Nanobody variants against the carrier domain of novobiocin biosynthesis protein H

The target is the carrier domain of novobiocin biosynthesis protein H from Streptomyces niveus. The site is a largely helical surface where aliphatic side chains and a proline lie among polar residues.

Target sequence: GPRTPAEKVLCDIFRDLFDLVEIDVRSNFFEMGGNSILAVDLIQRAQEAGLTLMPRTVIDHPTIEQLAAIATLEE

Starting binder, a 117-residue nanobody (VHH): EVQLVESGGGLVQPGRSLTLSCAASGSLSDIYIYGWYRQAPGKQRELVAAILGRRTLYADSVKGRFTISRDNAKNSIYLQMNSLRPEDTALYYCARISFTEEQNFYWGQGTQVTVSS

Modelled complex:
């Protein structure tokens, strides 16, 4: 399960985007069916929750665990 | 490089409609996301709607009221805004978005929408 506030936020966002009840922090956004327009949605929802994600970050680090680590560092 | 020029903003009463237009300097492409963002005074720029080919995305606050569309023949992206509310007051920007190119965003200069009695 999520271990940090950023991981908890991103888990909620991923569950909403993919309409899931459960999610693993190691799940890959693109392997789950993510695409560039969903990545726009992800970035916007993260911003609303106080997490800044750059587009390249989502491409290069597509798991919740990875994104949470980078978003925390950028704040 | 692309240039984006927004038009169609104005002052309208609550409950009314406006159509925003965004003219691109070159042909539209299915590899780019085209979108509308808005920024109210003192707030961050936020997504309103986006389109990639035939796929669309809307912010929760505008679902059911706004519709994004594109016209490839006119190199234009549109935002139909119905049932406007004072909370929709903002500077509206057209954007072209790429996740794989060095320049991720190209922005227009914006068009002001003001919803007031």
């Amino acid at each position: 399960g999520p271990r940090t506030p950023a991981e908890k936020v991103l888990c909620d966002i991923f569950r909403d985007l993919f309409d899931l009840v459960e999610i693993d922090v190691r799940s890959n956004f693109f392997e789950m069916g993510g695409n560039s327009i969903l990545a726009v949605d992800l970035i916007q929802r993260a911003q609303e929750a106080g997490l800044t994600l750059m587009p390249r970050t989502v491409i290069d680090h597509p798991t919740i665990e990875q994104l949470a680590a980078i978003a925390t560092l950028e704040e | 490089e692309v240039q984006l020029v927004e038009s169609g903003g104005g002052l309208v009463q609550p409950g009314r409609s406006l159509t925003l237009s965004c003219a691109a300097s070159g042909s539209l492409s299915d590899i780019y996301i085209y979108g509308w963002y808005r920024q109210a005074p003192g707030k961050q720029r936020e997504l309103v709607a986006a389109i990639l080919g035939r796929r669309t995305l809307y912010a929760d606050s505008v679902k059911g009221r706004f519709t994004i569309s594109r016209d490839n023949a006119k190199n234009s992206i549109y935002l139909q805004m119905n049932s406007l509310r004072p909370e929709d007051t903002a500077l509206y920007y057209c954007a072209r978005i790429s996740f794989t190119e060095e320049q991720n965003f190209y922005w227009g200069q914006g068009t002001q929408v003001t919803v007031s009695s």

One part of the site runs from target N35 to Q47, and the other from target M54 to I59. Residues are numbered sequentially along each chain, not by an antibody scheme, and mutations are always in the binder. All structures and binding outcomes are computed, and none comes from experiment. Each variant is made from, and compared with, the best design so far, called the baseline.

1. L52N changes a CDR2 leucine that rests against target I37. The variant is predicted to bind more tightly than the starting design and becomes the baseline. Asparagine keeps the contact with target I37 and adds no other, so the contacts do not explain the gain. A polar amide may simply suit this position better than a hydrocarbon.

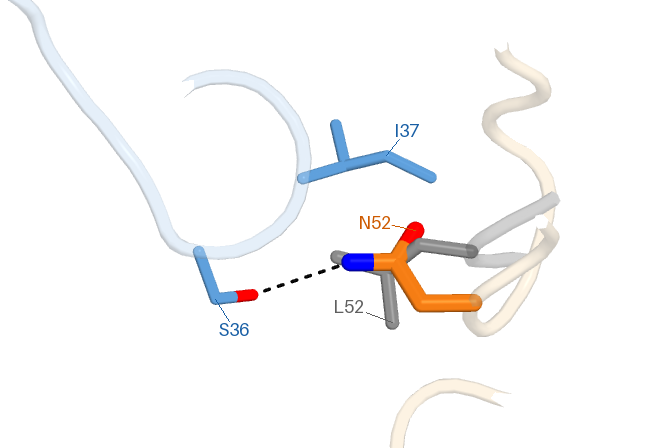
L52N beside target S36 and I37, with the old side chain in gray, the new one in orange and target residues in blue. Throughout, dashed lines are the polar contacts of just the one model drawn; some don't hold up in repeat predictions, and the text doesn't count them.

2. I33F places an aromatic ring in CDR1, where isoleucine lies against target S36, I37 and V40. In silico, the mutation should lower affinity sharply, and I33 stays. No reliable bound arrangement emerges, possibly because the ring is too large for the space against the helix.

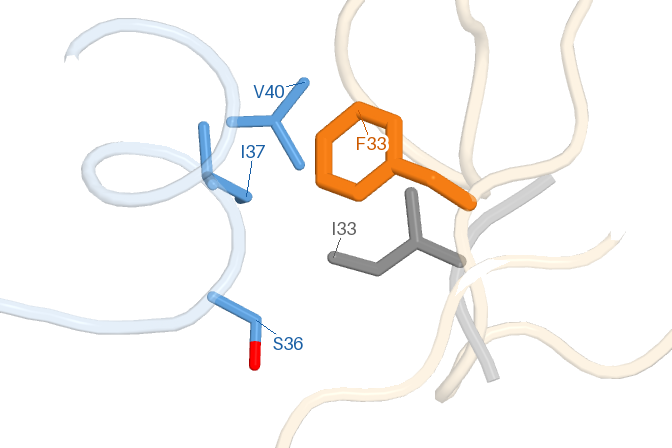
I33F with target S36, I37 and V40.

3. T100P alters a CDR3 threonine that only grazes target R56. The predicted outcome for binding is a steep decline, and T100 is retained. The variant cannot be placed on the target with confidence. Proline restricts the backbone and removes its amide hydrogen, so it may distort the loop that presents the neighbouring binder F99.

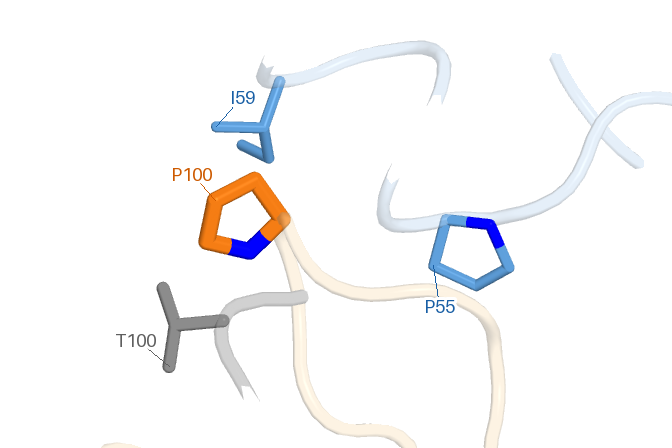
T100P, with the variant laid onto the earlier design's pose, near target P55 and I59.

4. I33V/N52Q shortens the CDR1 residue touching target S36, I37 and V40, and lengthens the CDR2 amide touching target I37. Modelled binding is tighter than the baseline's, and both mutations are carried forward. Valine keeps the same partners, while glutamine both contacts target I37 and hydrogen bonds to its backbone. The longer reach of the amide plausibly helps, but the effects of the two mutations cannot be separated.

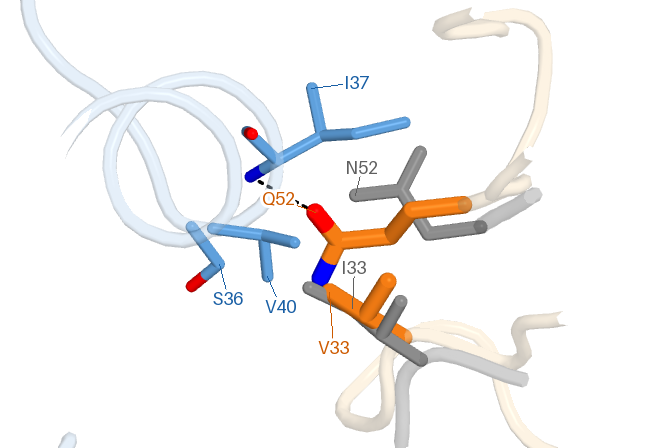
I33V/N52Q with target S36, I37 and V40.

5. N104Q adds a methylene to a CDR3 asparagine that contacts target P55. In silico, this should raise affinity, and Q104 joins the baseline. Glutamine lies along target M54, P55 and R56 and hydrogen bonds to the backbone of that arginine. The extra length probably brings the amide within range of a partner that asparagine cannot reach.

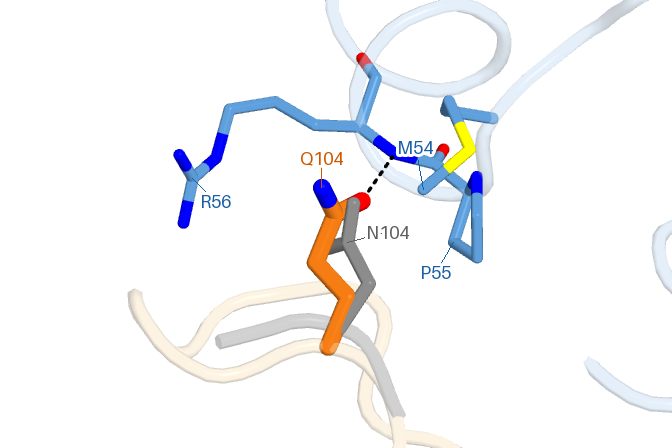
N104Q with target M54, P55 and R56.

6. V33W substitutes tryptophan for the CDR1 valine that meets target S36, I37 and V40. The computed result is a large loss of binding, so valine remains. There is no dependable model of the complex. As with phenylalanine, the likely difficulty is bulk at a point where the two proteins approach closely.

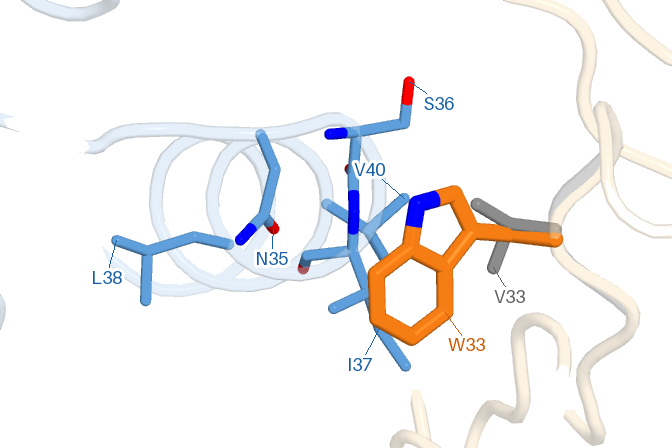
V33W, superposed on the earlier design's pose, with target N35, S36, I37, L38 and V40.

7. V33L/A50G enlarges the valine facing target S36, I37 and V40, and removes a CDR2 methyl group that touches target I37. Binding is expected to be far looser than the baseline's, and neither mutation is kept. Leucine loses target S36, and glycine hardly reaches target I37. Binder Q52 loses its hydrogen bond and packing with target I37, binder I97 leaves target V40, and binder E46 comes near the like-charged target E48. These scattered changes suggest that the binder shifts on the helix, though either mutation could be responsible.

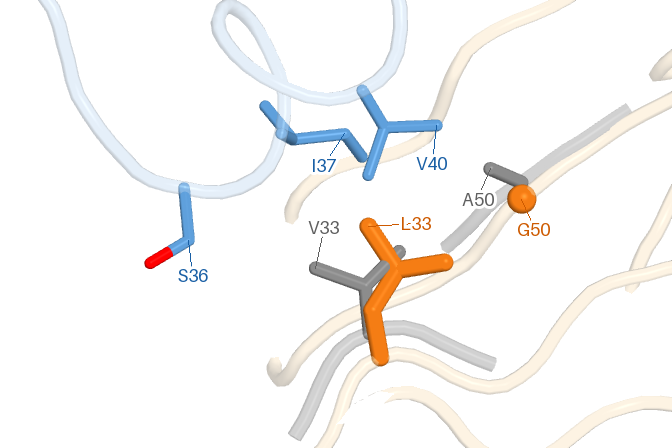
V33L/A50G with target S36, I37 and V40.

8. Q52M puts a thioether in place of the amide that contacts target I37 and bonds to its backbone. In silico, the change should reduce affinity, and Q52 stays. Methionine touches target S36 and I37 but forms no hydrogen bond. Binder L57 also loses target V40, and binder E46 approaches target E48. Because the two side chains are similar in length, loss of the polar group is a reasonable explanation.

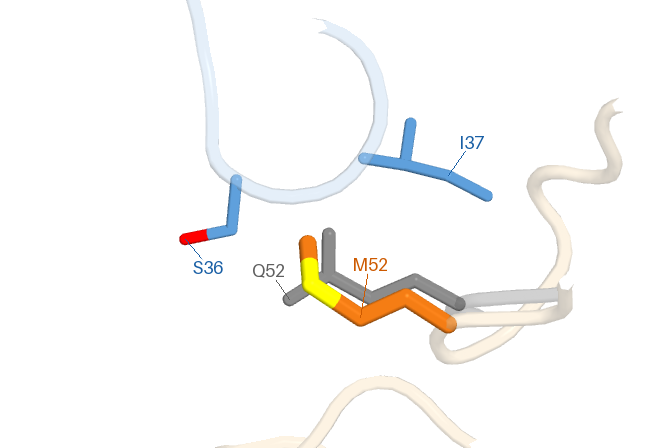
Q52M with target S36 and I37.

9. A50F/Q52L changes two CDR2 residues that contact target I37, the glutamine also bonding to its backbone. The predicted outcome is a severe decline in binding, and the baseline stands. No bound orientation can be assigned with confidence. Phenylalanine may crowd the helix, and leucine cannot supply the side-chain hydrogen bond, but their shares of the loss are unknown.

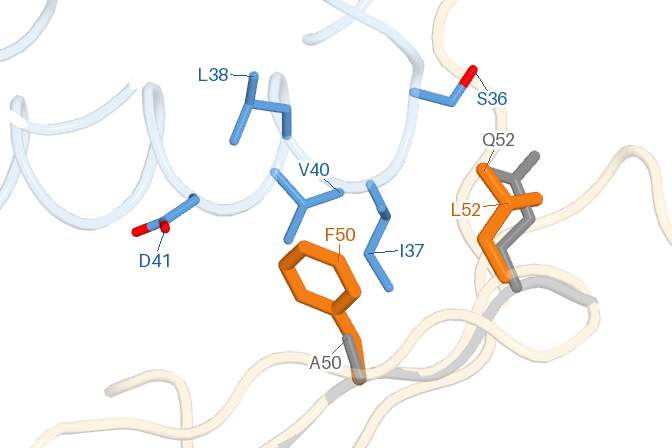
A50F/Q52L, laid onto the earlier design's pose, with target S36, I37, L38, V40 and D41.

10. V33Y introduces a phenol where valine sits against target S36, I37 and V40. The variant is predicted to bind far more loosely than the baseline and is set aside. It yields no trustworthy complex. Phenylalanine, tryptophan and tyrosine all behave alike here, which points to size more than to the polarity of the ring.

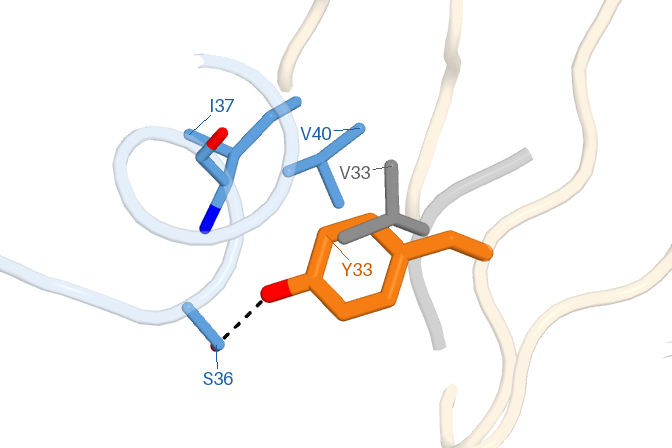
V33Y with target S36, I37 and V40.

11. E101D shortens an acidic CDR3 residue whose backbone hydrogen bonds to target R56. In silico, it should leave affinity about the same, and E101 is retained. Aspartate preserves the bond, and the backbone of binder E102 gains one to the same arginine without evident benefit. The tolerance probably reflects an unchanged charge and a contact made through the main chain.

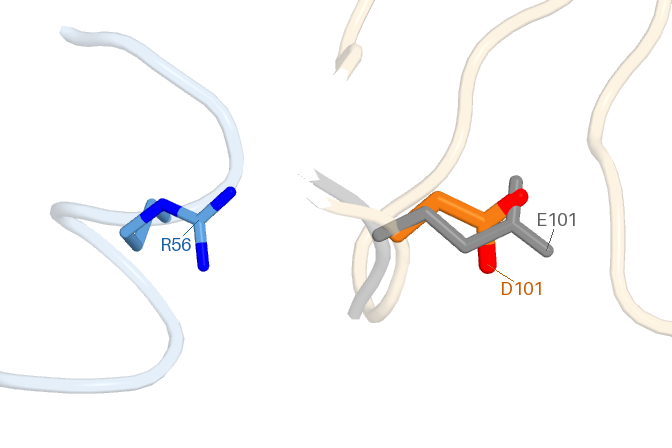
E101D with target R56.

12. F99I replaces the CDR3 ring that spans target S36, A39, V40, I43, P55 and I59. The computed outcome for binding is a decline, so F99 stays. Isoleucine picks up target F30 but gives up target V40 and I43. Binder R55 also loses target N35, and binder L57 loses target V40. The broad phenyl ring appears to fill the space between the two parts of the site better than a smaller, branched side chain.

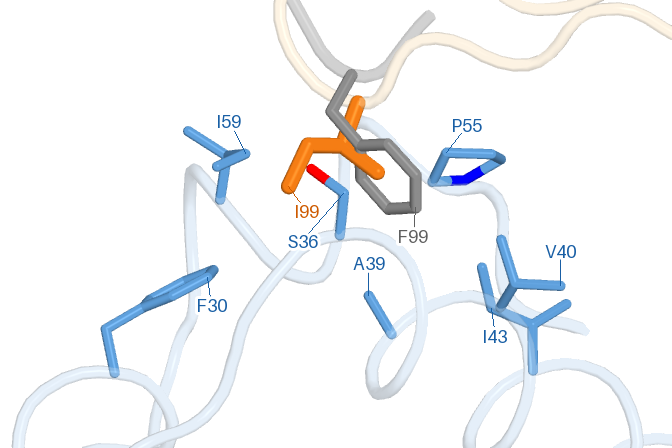
F99I with target F30, S36, A39, V40, I43, P55 and I59.

13. L57I moves the branch point of a CDR2 side chain lying on target I37, V40 and D41. Predicted binding is essentially indistinguishable from that of the baseline, which keeps L57. Isoleucine reaches the same residues, although binder R55 no longer touches target N35. Either isomer seems able to cover this patch.

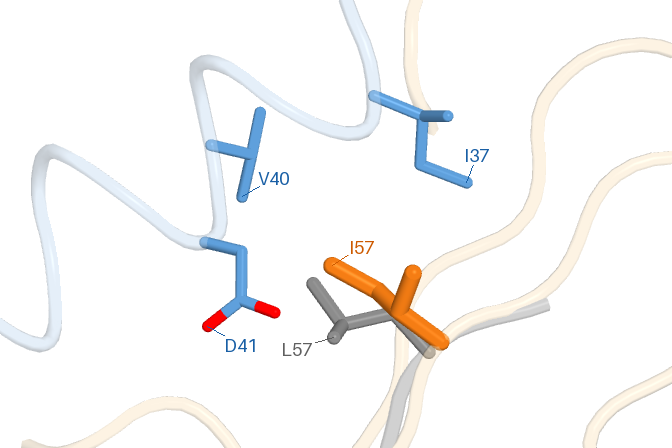
L57I with target I37, V40 and D41.

14. Q52L restores the starting leucine in place of the glutamine that packs and hydrogen bonds at target I37. In silico, this should lower affinity, and it is not adopted. Leucine still touches that residue, but the bond is gone. Binder V33, R55 and I97 lose target I37, N35 and V40, respectively, and binder E46 nears target E48. Together with Q52M, this suggests that the amide helps to hold the surrounding interface in register.

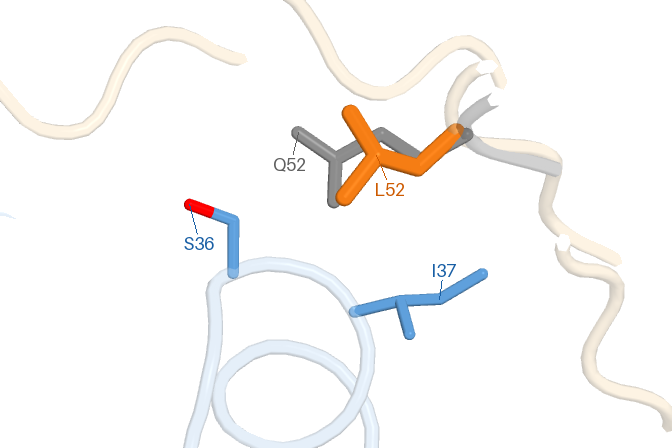
Q52L with target S36 and I37.

15. T56V exchanges a hydroxyl for a methyl on a CDR2 residue in marginal contact with target I37. The predicted outcome is no appreciable change in binding, and T56 remains. Valine is just as peripheral, which probably explains why the polarity matters little.

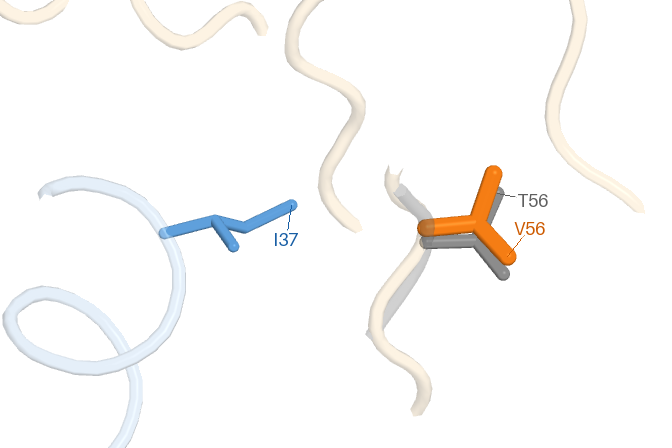
T56V with target I37.

16. I97F/F99Y alters two CDR3 residues: the isoleucine on target V40 and P55, and the phenylalanine on target S36, A39, V40, I43, P55 and I59. Modelled binding is much looser than the baseline's, and both mutations are dropped. Binder F97 retains only target P55. Binder Y99 gains target F30, a hydrogen bond from its own backbone to target S36 and another to the backbone of target P55, but loses target V40 and I43. Binder A50, R55 and F105 also part from target I37, N35 and M54, respectively. The new bonds apparently cannot offset the lost packing, whichever mutation causes it.

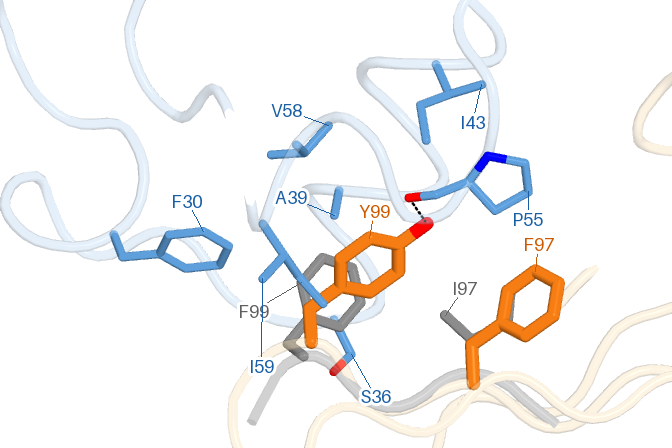
I97F/F99Y, with the old binder laid onto the new pose, among target F30, S36, A39, I43, P55, V58 and I59.

17. R55I/F105Y replaces a CDR2 arginine touching target N35 and I37, and adds a hydroxyl to the CDR3 ring on target M54 and P55. In silico, the pair should make little difference to affinity, and the baseline is unchanged. Isoleucine holds only target I37, tyrosine keeps the ring's partners, and binder L57 loses target V40. Unless opposing effects cancel, neither the positive charge nor the contact with target N35 seems important.

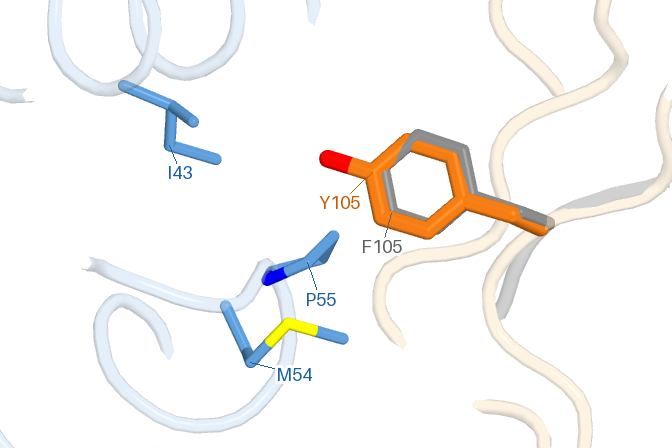
F105Y with target I43, M54 and P55.

18. A50W installs an indole where the CDR2 alanine meets target I37. The expected outcome is a large decline in binding, and A50 is kept. The binder has no well-defined placement on the target. This single mutation suggests that there is little room at position 50, consistent with A50F/Q52L.

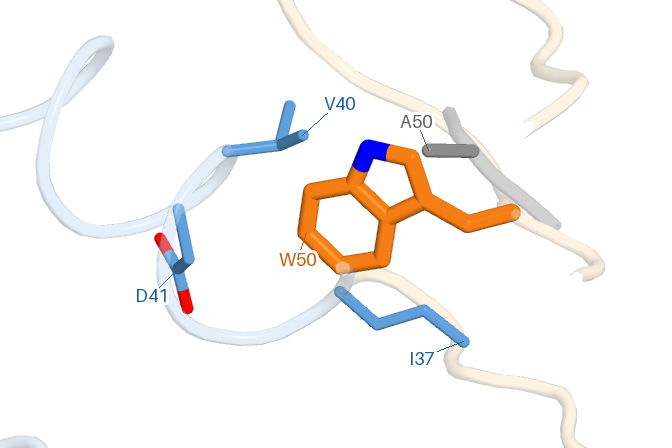
A50W with target I37, V40 and D41.

19. I97L/F99L puts leucine in place of both the isoleucine on target V40 and P55 and the ring on target S36, A39, V40, I43, P55 and I59. The variant is predicted to be a far looser binder than the baseline and is not carried forward. Both positions lose target V40, and binder L99 also loses target I43 while reaching target F30. Binder A50, R55 and F105 lose the same contacts as in I97F/F99Y. The resemblance suggests that hydrophobicity without the matching shape is insufficient, though neither leucine is tested alone.

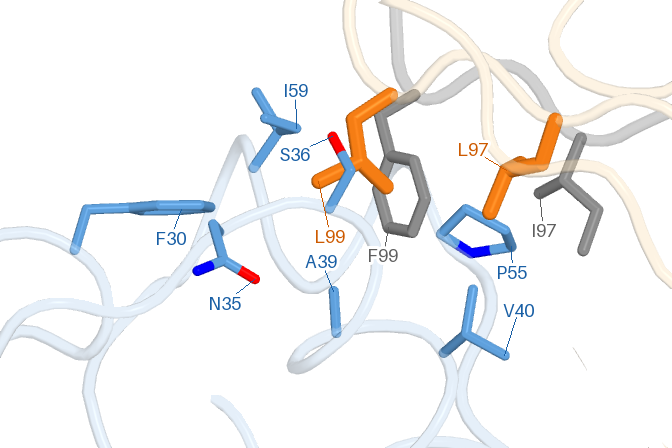
I97L/F99L with target F30, N35, S36, A39, V40, P55 and I59.

The best design of the series is variant 5, which differs from the start by I33V/L52Q/N104Q. It is predicted to bind far better than the starting design, and its interface is modelled with confidence.

Final sequence: EVQLVESGGGLVQPGRSLTLSCAASGSLSDIYVYGWYRQAPGKQRELVAAIQGRRTLYADSVKGRFTISRDNAKNSIYLQMNSLRPEDTALYYCARISFTEEQQFYWGQGTQVTVSS

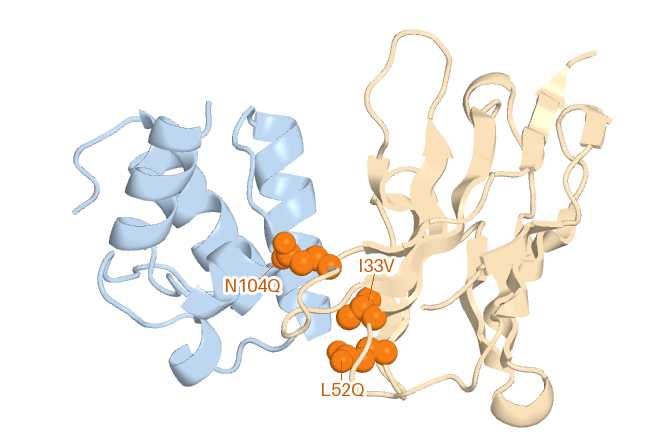
The final complex, with the target in pale blue, the binder in pale orange and the side chains that differ from the start as orange spheres.

Against this target, the predictions favor a closely fitted hydrophobic centre flanked by amides that reach the target backbone. In CDR3, they favor phenylalanine at 99 to bridge the two parts of the site, alongside isoleucine at 97 on target V40 and P55. Around target I37, they favor a compact, beta-branched residue at binder position 33, alanine at 50, and leucine or isoleucine at 57. Glutamine is the preferred residue among those tried at binder positions 52 and 104, where it bonds to the backbones of target I37 and R56, respectively. Binder framework residues Q44, R45 and L47 extend the interface over target V40, Q44 and Q47, but are not varied.

Conservative changes at binder positions 56 and 101 are computed to be roughly neutral, as is R55I/F105Y. The predictions disfavor aromatic residues at 33 or 50, the V33L/A50G pair, hydrophobic replacements for glutamine at 52, proline at 100, and changes at 97 and 99 that give up packing against target V40 and I43, even when new hydrogen bonds form.